The target was a VapC family toxin of a type II toxin-antitoxin system from Microbacteriaceae.

Target sequence: MAKRSGELTGIDTNVLLRALLQDDPVQSPVATKLLSSLTPSAPGFIAHATLIEMHWVMTRTFNTPKNQCLAVLRKLTELAMIEFEDAEGIIRAVALAEEGADFPDALIHTTMEQFMIERVVTFDKNAAKRLEWEVLRA

Starting minibinder sequence: EDEDEDEISDEIRENIKRMLDQYRRLREENDDEEAKEAVMPLIILFGEFNGIPVAALIELVEEILEEMEQ

Backbone model:
């Protein structure tokens, strides 16, 4: 259990991307300064929704190769000054995506496991094959 | 042997230099380990996003830091 005594700072997708991409000469230094000011006692927080949005932006807007995107997501979970909804679930979702699943689907899957949901249904045959979900037929 | 250096763009080099400027600023007010722990993970993430091999990234960081001492 982390011993947090300071402020918990929520970090939005655009702040993360400015720091990771260094693509804006004004905003990127500001993002770097913010992230470098975080500590385990006054950490940042990144939601699952933020990770899904980040993945989408990297793959669709910046055409980042899948393996590089997944490596970034994995290294984010290793930061000592950042808290997540479920770091272990994120790590497992990355591993599933490395084996062929879509990362957003994999994160949905590990979230369902967190709540002990045994049956997940979908129309997506690839997701069903990769995550052992049930395909619904019309 | 210097192909990794030739392949790393001037823009990437400048971005890493700016992040190392933040490290140097923090080091002036904090001990060295605290400054490293604050900035180096961000540089590593930047390198990972750009597909830069870790060995090349470390070599570039060391080169830039040496230049900054001059």
């Amino acid at each position: 259990m982390a011993k947090r005594s300071g402020e918990l700072t929520g970090i939005d997708t655009n702040v993360l991307l400015r720091a990771l991409l260094q693509d804006d000469p004004v905003q990127s230094p500001v993002a770097t300064k913010l992230l470098s000011s975080l500590t385990p006692s006054a950490p940042g927080f990144i939601a699952h929704a933020t990770l899904i949005e980040m993945h989408w932006v990297m793959t669709r807007t910046f055409n980042t190769p899948k393996n590089q995107c997944l490596a970034v997501l994995r290294k984010l979970t290793e930061l000592a000054m950042i808290e997540f909804e479920d770091a272990e679930g994120i790590i497992r979702a990355v591993a599933l995506a490395e084996e062929g699943a879509d990362f957003p689907d994999a994160l949905i899957h590990t979230t369902m496991e967190q709540f002990m949901i045994e049956r997940v249904v979908t129309f997506d045959k690839n997701a069903a094959k990769r995550l052992e979900w049930e395909v619904l037929r019309a | 042997e210097d192909e990794d250096e030739d392949e790393i763009s001037d823009e990437i080099r400048e971005n890493i230099k700016r992040m190392l400027d933040q490290y140097r600023r923090l080091r002036e007010e904090n001990d060295d380990e605290e400054a490293k722990e604050a900035v180096m993970p961000l540089i590593i993430l930047f390198g990972e996003f750009n597909g830069i091999p870790v060995a090349a990234l470390i070599e570039l960081v060391e080169e830039i830091l040496e230049e900054m001492e001059q």

All structures and effects on binding were computed with a model, and none was measured.

For binding to the target, the binder substitution E69A was predicted to be harmful. Position 69, in helix 3, had no lasting contact with the target as either glutamate or alanine, so the contacts did not explain the loss. The starting design remained the parent, the best design so far and the basis for the next variant.

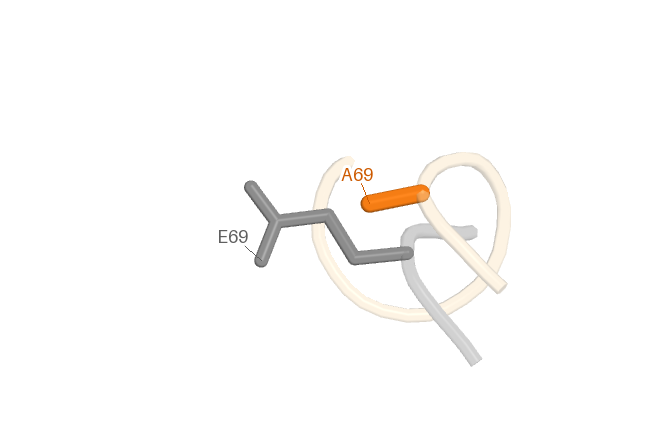
E69A is shown with the old side chain in gray and the new one in orange, with no target residue (blue in other close-ups) near enough to draw. In every panel, a dashed line is a polar contact in that particular model; the text goes by what most predictions agree on, which may be fewer bonds.

Judged against the parent, E48D conferred greatly diminished predicted binding. In binder helix 2, E48 had rested against A71, V72 and K75 on a target helix, whereas the variant could not be placed reliably. Aspartate keeps the charge but is one methylene shorter, which suggested that reach and packing mattered here and that negative charge alone was insufficient.

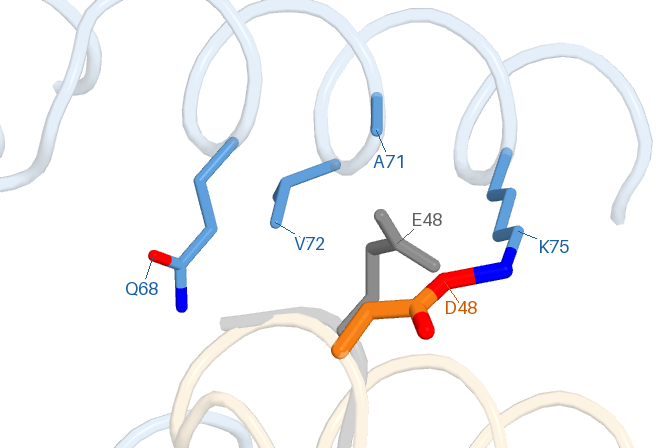
E48D is shown with target Q68, A71, V72 and K75.

In comparison to the parent, the binder carrying L26V showed a large loss of predicted affinity. L26, in helix 1, had only grazed target S36, yet valine left the binding mode uncertain. So light a contact hardly explained the loss. The shorter, beta-branched side chain may have disturbed the binder's own helix or packing.

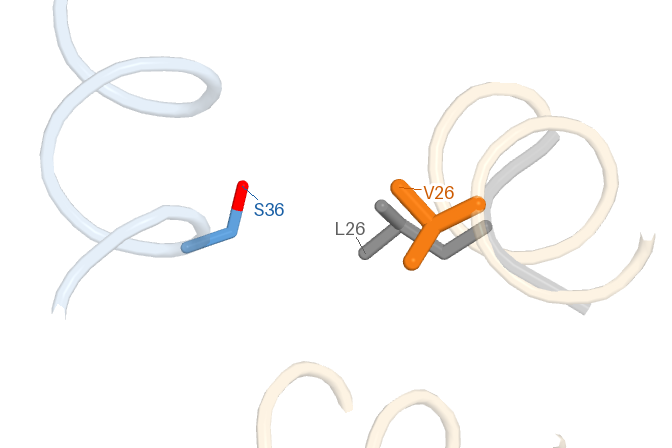
L26V is shown near target S36, with the variant overlaid on the parent's pose.

Taken as a pair, F46N and E48D appeared to disfavor modelled binding strongly. In binder helix 2, F46 had lain against target L21 and Q22, and E48 against target A71, V72 and K75. No dependable complex emerged for the variant. A small polar amide would plausibly cover a leucine poorly, but E48D had already done great harm alone, so the cost of F46N was unknown.

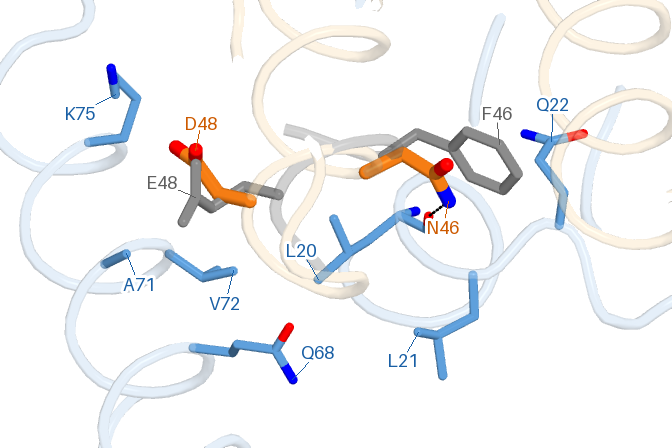
F46N and E48D are shown with target L20, L21, Q22, Q68, A71, V72 and K75.

L45A was a large predicted regression from the parent. From helix 2, binder L45 had nestled among target L20, V72, K75, L76 and L79, a mostly hydrophobic patch. With alanine, the binder found no convincing position, probably because a methyl group left that patch unfilled.

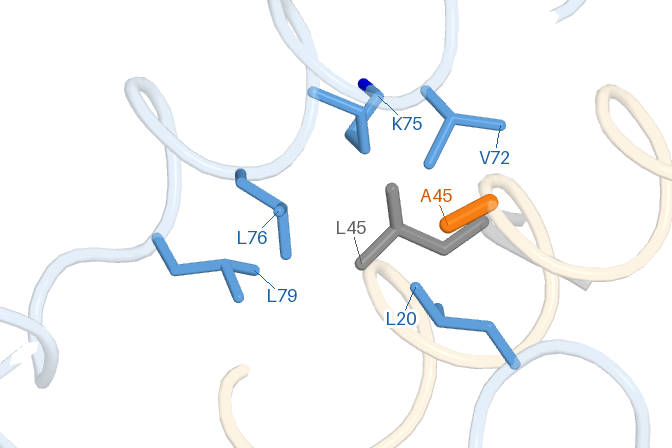
L45A is shown with target L20, V72, K75, L76 and L79.

F49L made a likely better binder than the parent, according to the model. In helix 2, F49 had contacted target L21, M58, F62 and V72 and made a backbone hydrogen bond to target Q68. Leucine retained L21, M58 and V72 and added target L20, while giving up F62 and the hydrogen bond. The aromatic ring seemed dispensable, and a smaller side chain may have let the helix settle more comfortably. This variant became the parent.

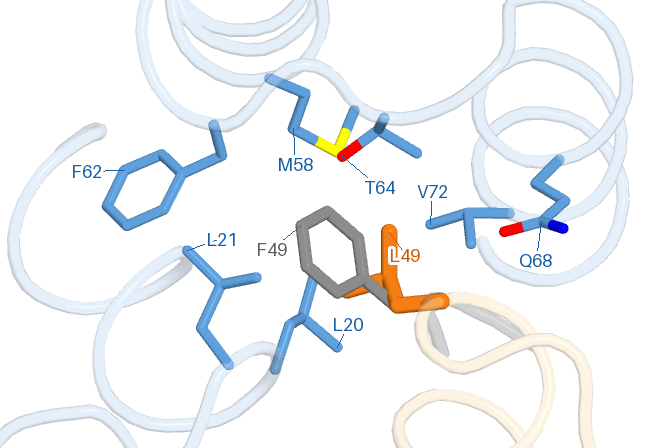
F49L is shown with target L20, L21, M58, F62, T64, Q68 and V72.

For binding to the target, L45Y was predicted to be very harmful. In the new parent, binder L45 sat against target L20, V72 and K75, but tyrosine yielded no trustworthy arrangement. Given the alanine result, the site seemed to need a nonpolar side chain of intermediate size, with little allowance for a bulky ring bearing a hydroxyl.

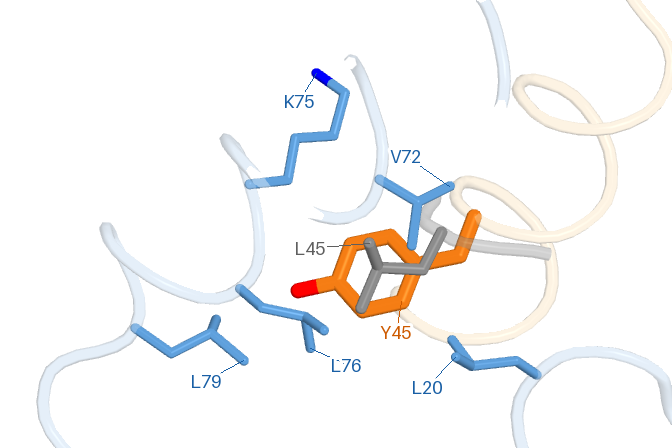
L45Y is shown with target L20, V72, K75, L76 and L79.

Judged against the parent, L42A conferred much weaker computed binding. L42, one turn before L45 in binder helix 2, had covered the helical target residues L35 and S36. Trimming it left the complex poorly defined, probably because alanine buried too little of that surface.

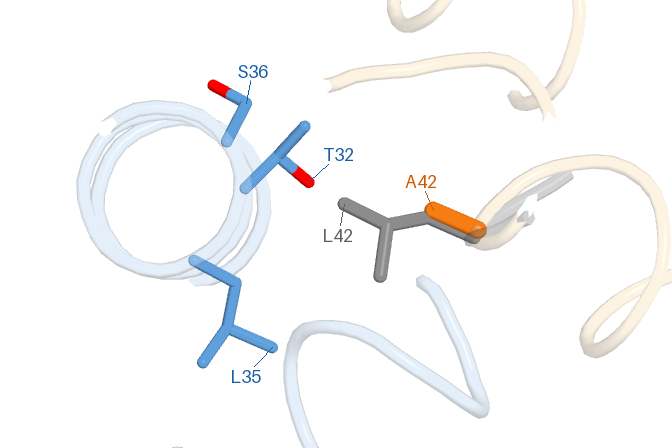
L42A is shown with target T32, L35 and S36, with the variant overlaid on the parent's pose.

In comparison to the parent, the binder carrying E66R showed essentially no change in predicted affinity. Neither side chain at this helix 3 position engaged the target consistently, which may explain why a charge reversal was tolerated. The substitution was not kept.

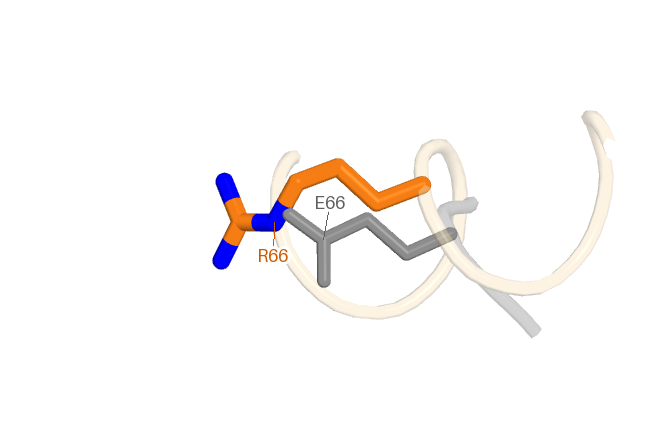
E66R is shown with no target residue near enough to draw.

Taken together, M19L and L49A appeared to favor modelled binding. In binder helix 1, M19 had leaned on target Q22, whereas L19 met target T32, and neighboring binder R18 gained contact with target P29. In helix 2, A49 kept target L20, gave up target L21, M58 and V72, and recovered the backbone hydrogen bond to target Q68.

The smaller residue may have let the backbone approach more closely, but neither substitution was tested alone, so neither could take the credit. Both were carried into the new parent.

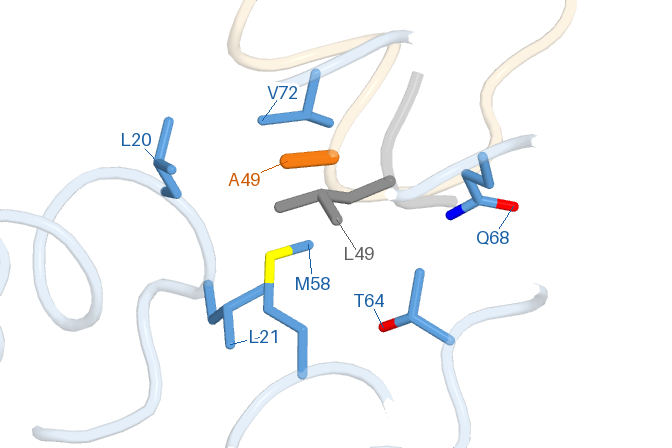
L49A is shown with target L20, L21, M58, T64, Q68 and V72.

The combination of E11D and R18E was a large predicted regression from the parent. Both lay in binder helix 1. Position 11 only brushed target Q22 before and after, while position 18 exchanged its packing against target P29 for a glancing contact with target T32. Replacing the long, positive arginine with a shorter acid was the more plausible cause, although the pairing left that unproven.

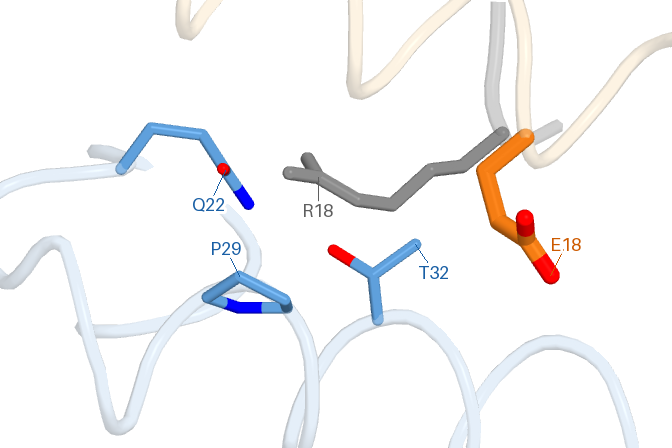
R18E is shown with target Q22, P29 and T32.

N15G gave a binder expected to be better than the parent. In helix 1, N15 had packed against and hydrogen-bonded to target Q22 and T32, whereas glycine merely skimmed Q22. Elsewhere, binder R18 gained contact with target loop residue P25, and binder L19 lost target T32.

Glycine usually destabilizes a helix, and here it also removed hydrogen bonds. One reading was that the space it freed let helix 1 sit better against the target loop, outweighing those costs. This variant became the parent.

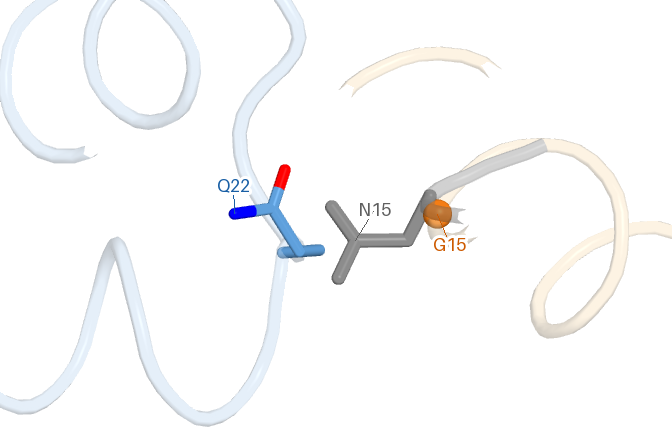
N15G is shown beside target Q22, with the earlier binder overlaid on the new pose.

For binding to the target, G15E with L19M was predicted to be very harmful. Binder G15 had lightly touched target Q22 and binder L19 had packed against it, but the variant had no reliable placement. Glutamate may have crowded the target loop or brought an unpaired charge against it. Its effect could not be separated from the return to methionine.

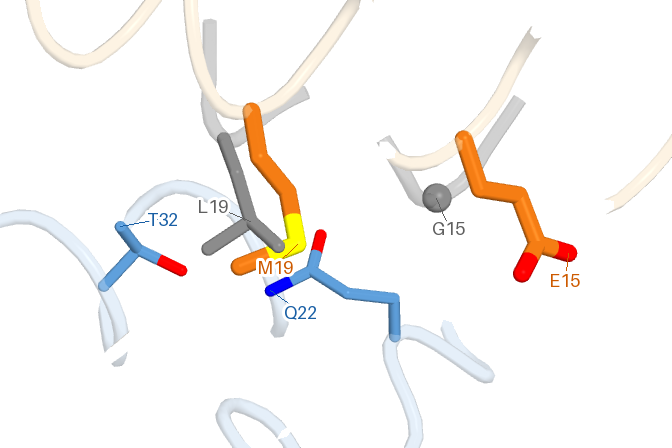
G15E and L19M are shown with target Q22 and T32.

Judged against the parent, E34Q conferred no appreciable change in computed binding. This position in binder helix 2 had no persistent target contact with or without its charge, consistent with the neutral result. The parent was retained.

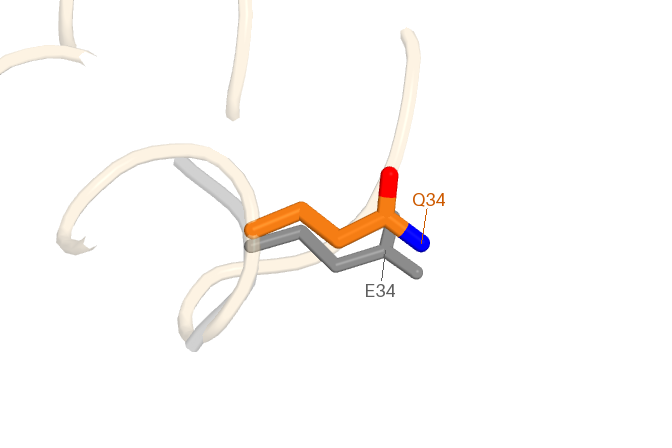
E34Q is shown with no target residue close enough to include.

In comparison to the parent, the binder carrying R25E showed about the same predicted affinity. R25, in helix 1, had no regular partner on the target, while glutamate formed a salt bridge with target K33. Such pairs often contribute little when exposed, because water competes for both charges, and that may have applied here. The substitution was not carried forward.

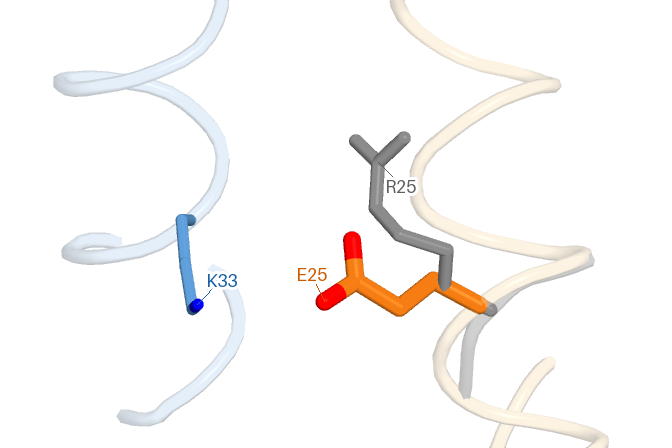
R25E is shown with target K33.

Taken as a pair, L45D and N50H appeared to disfavor modelled binding strongly. In binder helix 2, L45 had fitted among target L20, V72, K75 and L76, while N50 had scarcely reached target Q68. The variant gave no credible complex. A short, charged residue in that hydrophobic patch was the likely problem, in keeping with the other losses at position 45, though N50H may have contributed.

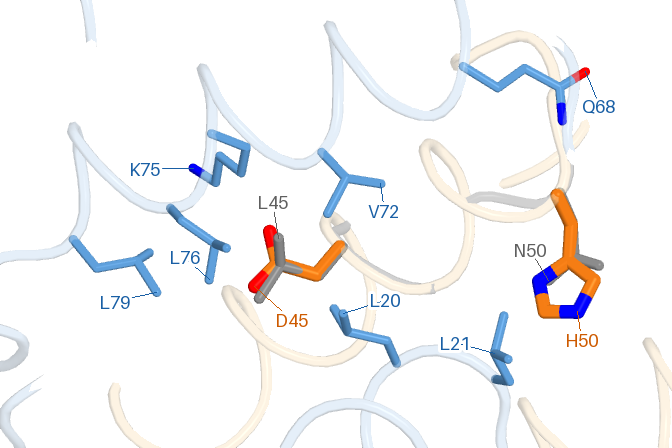
L45D and N50H are shown with target L20, L21, Q68, V72, K75, L76 and L79, with the variant overlaid on the parent's pose.

The best design carried N15G, M19L and F49A, the last reached by way of leucine. Its predicted binding was far better than that of the starting design, and its interface was modelled with confidence.

Final sequence: EDEDEDEISDEIREGIKRLLDQYRRLREENDDEEAKEAVMPLIILFGEANGIPVAALIELVEEILEEMEQ

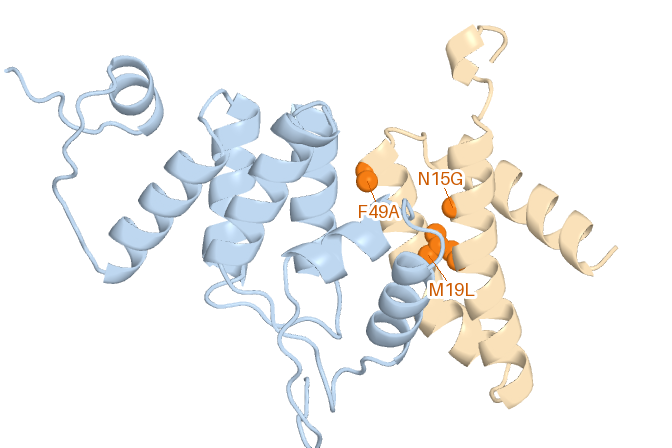
The final complex is shown with the target in pale blue, the binder in pale orange and the side chains that differ from the start as orange spheres.

The predictions favored an interface anchored by binder helix 2, with L45 among target L20, V72, K75 and L76, L42 against target T32, L35 and S36, and E48 reaching target A71 and V72. They disfavored alanine or tyrosine at 45, probably aspartate there too, and shorter side chains at 42 or 48. Binder F46 covered target L21 and Q22 but was never changed alone. Position 49 did better with less bulk than phenylalanine, ending as an alanine whose backbone bonded to target Q68.

Along binder helix 1, the predictions favored glycine at 15 and, on evidence from paired substitutions only, arginine at 18 and leucine at 19. R18 lay across target P25 and P29 and hydrogen-bonded to the backbone of target Q22, the residue that L19 packed against. Binder Q22 and A38 at target S36, and binder I44 at target K75, also contributed contacts but went untested. Charge changes at binder positions 25, 34 and 66 offered no predicted gain, while the losses with L26V and E69A cautioned against assuming that a residue with little or no target contact was free to change.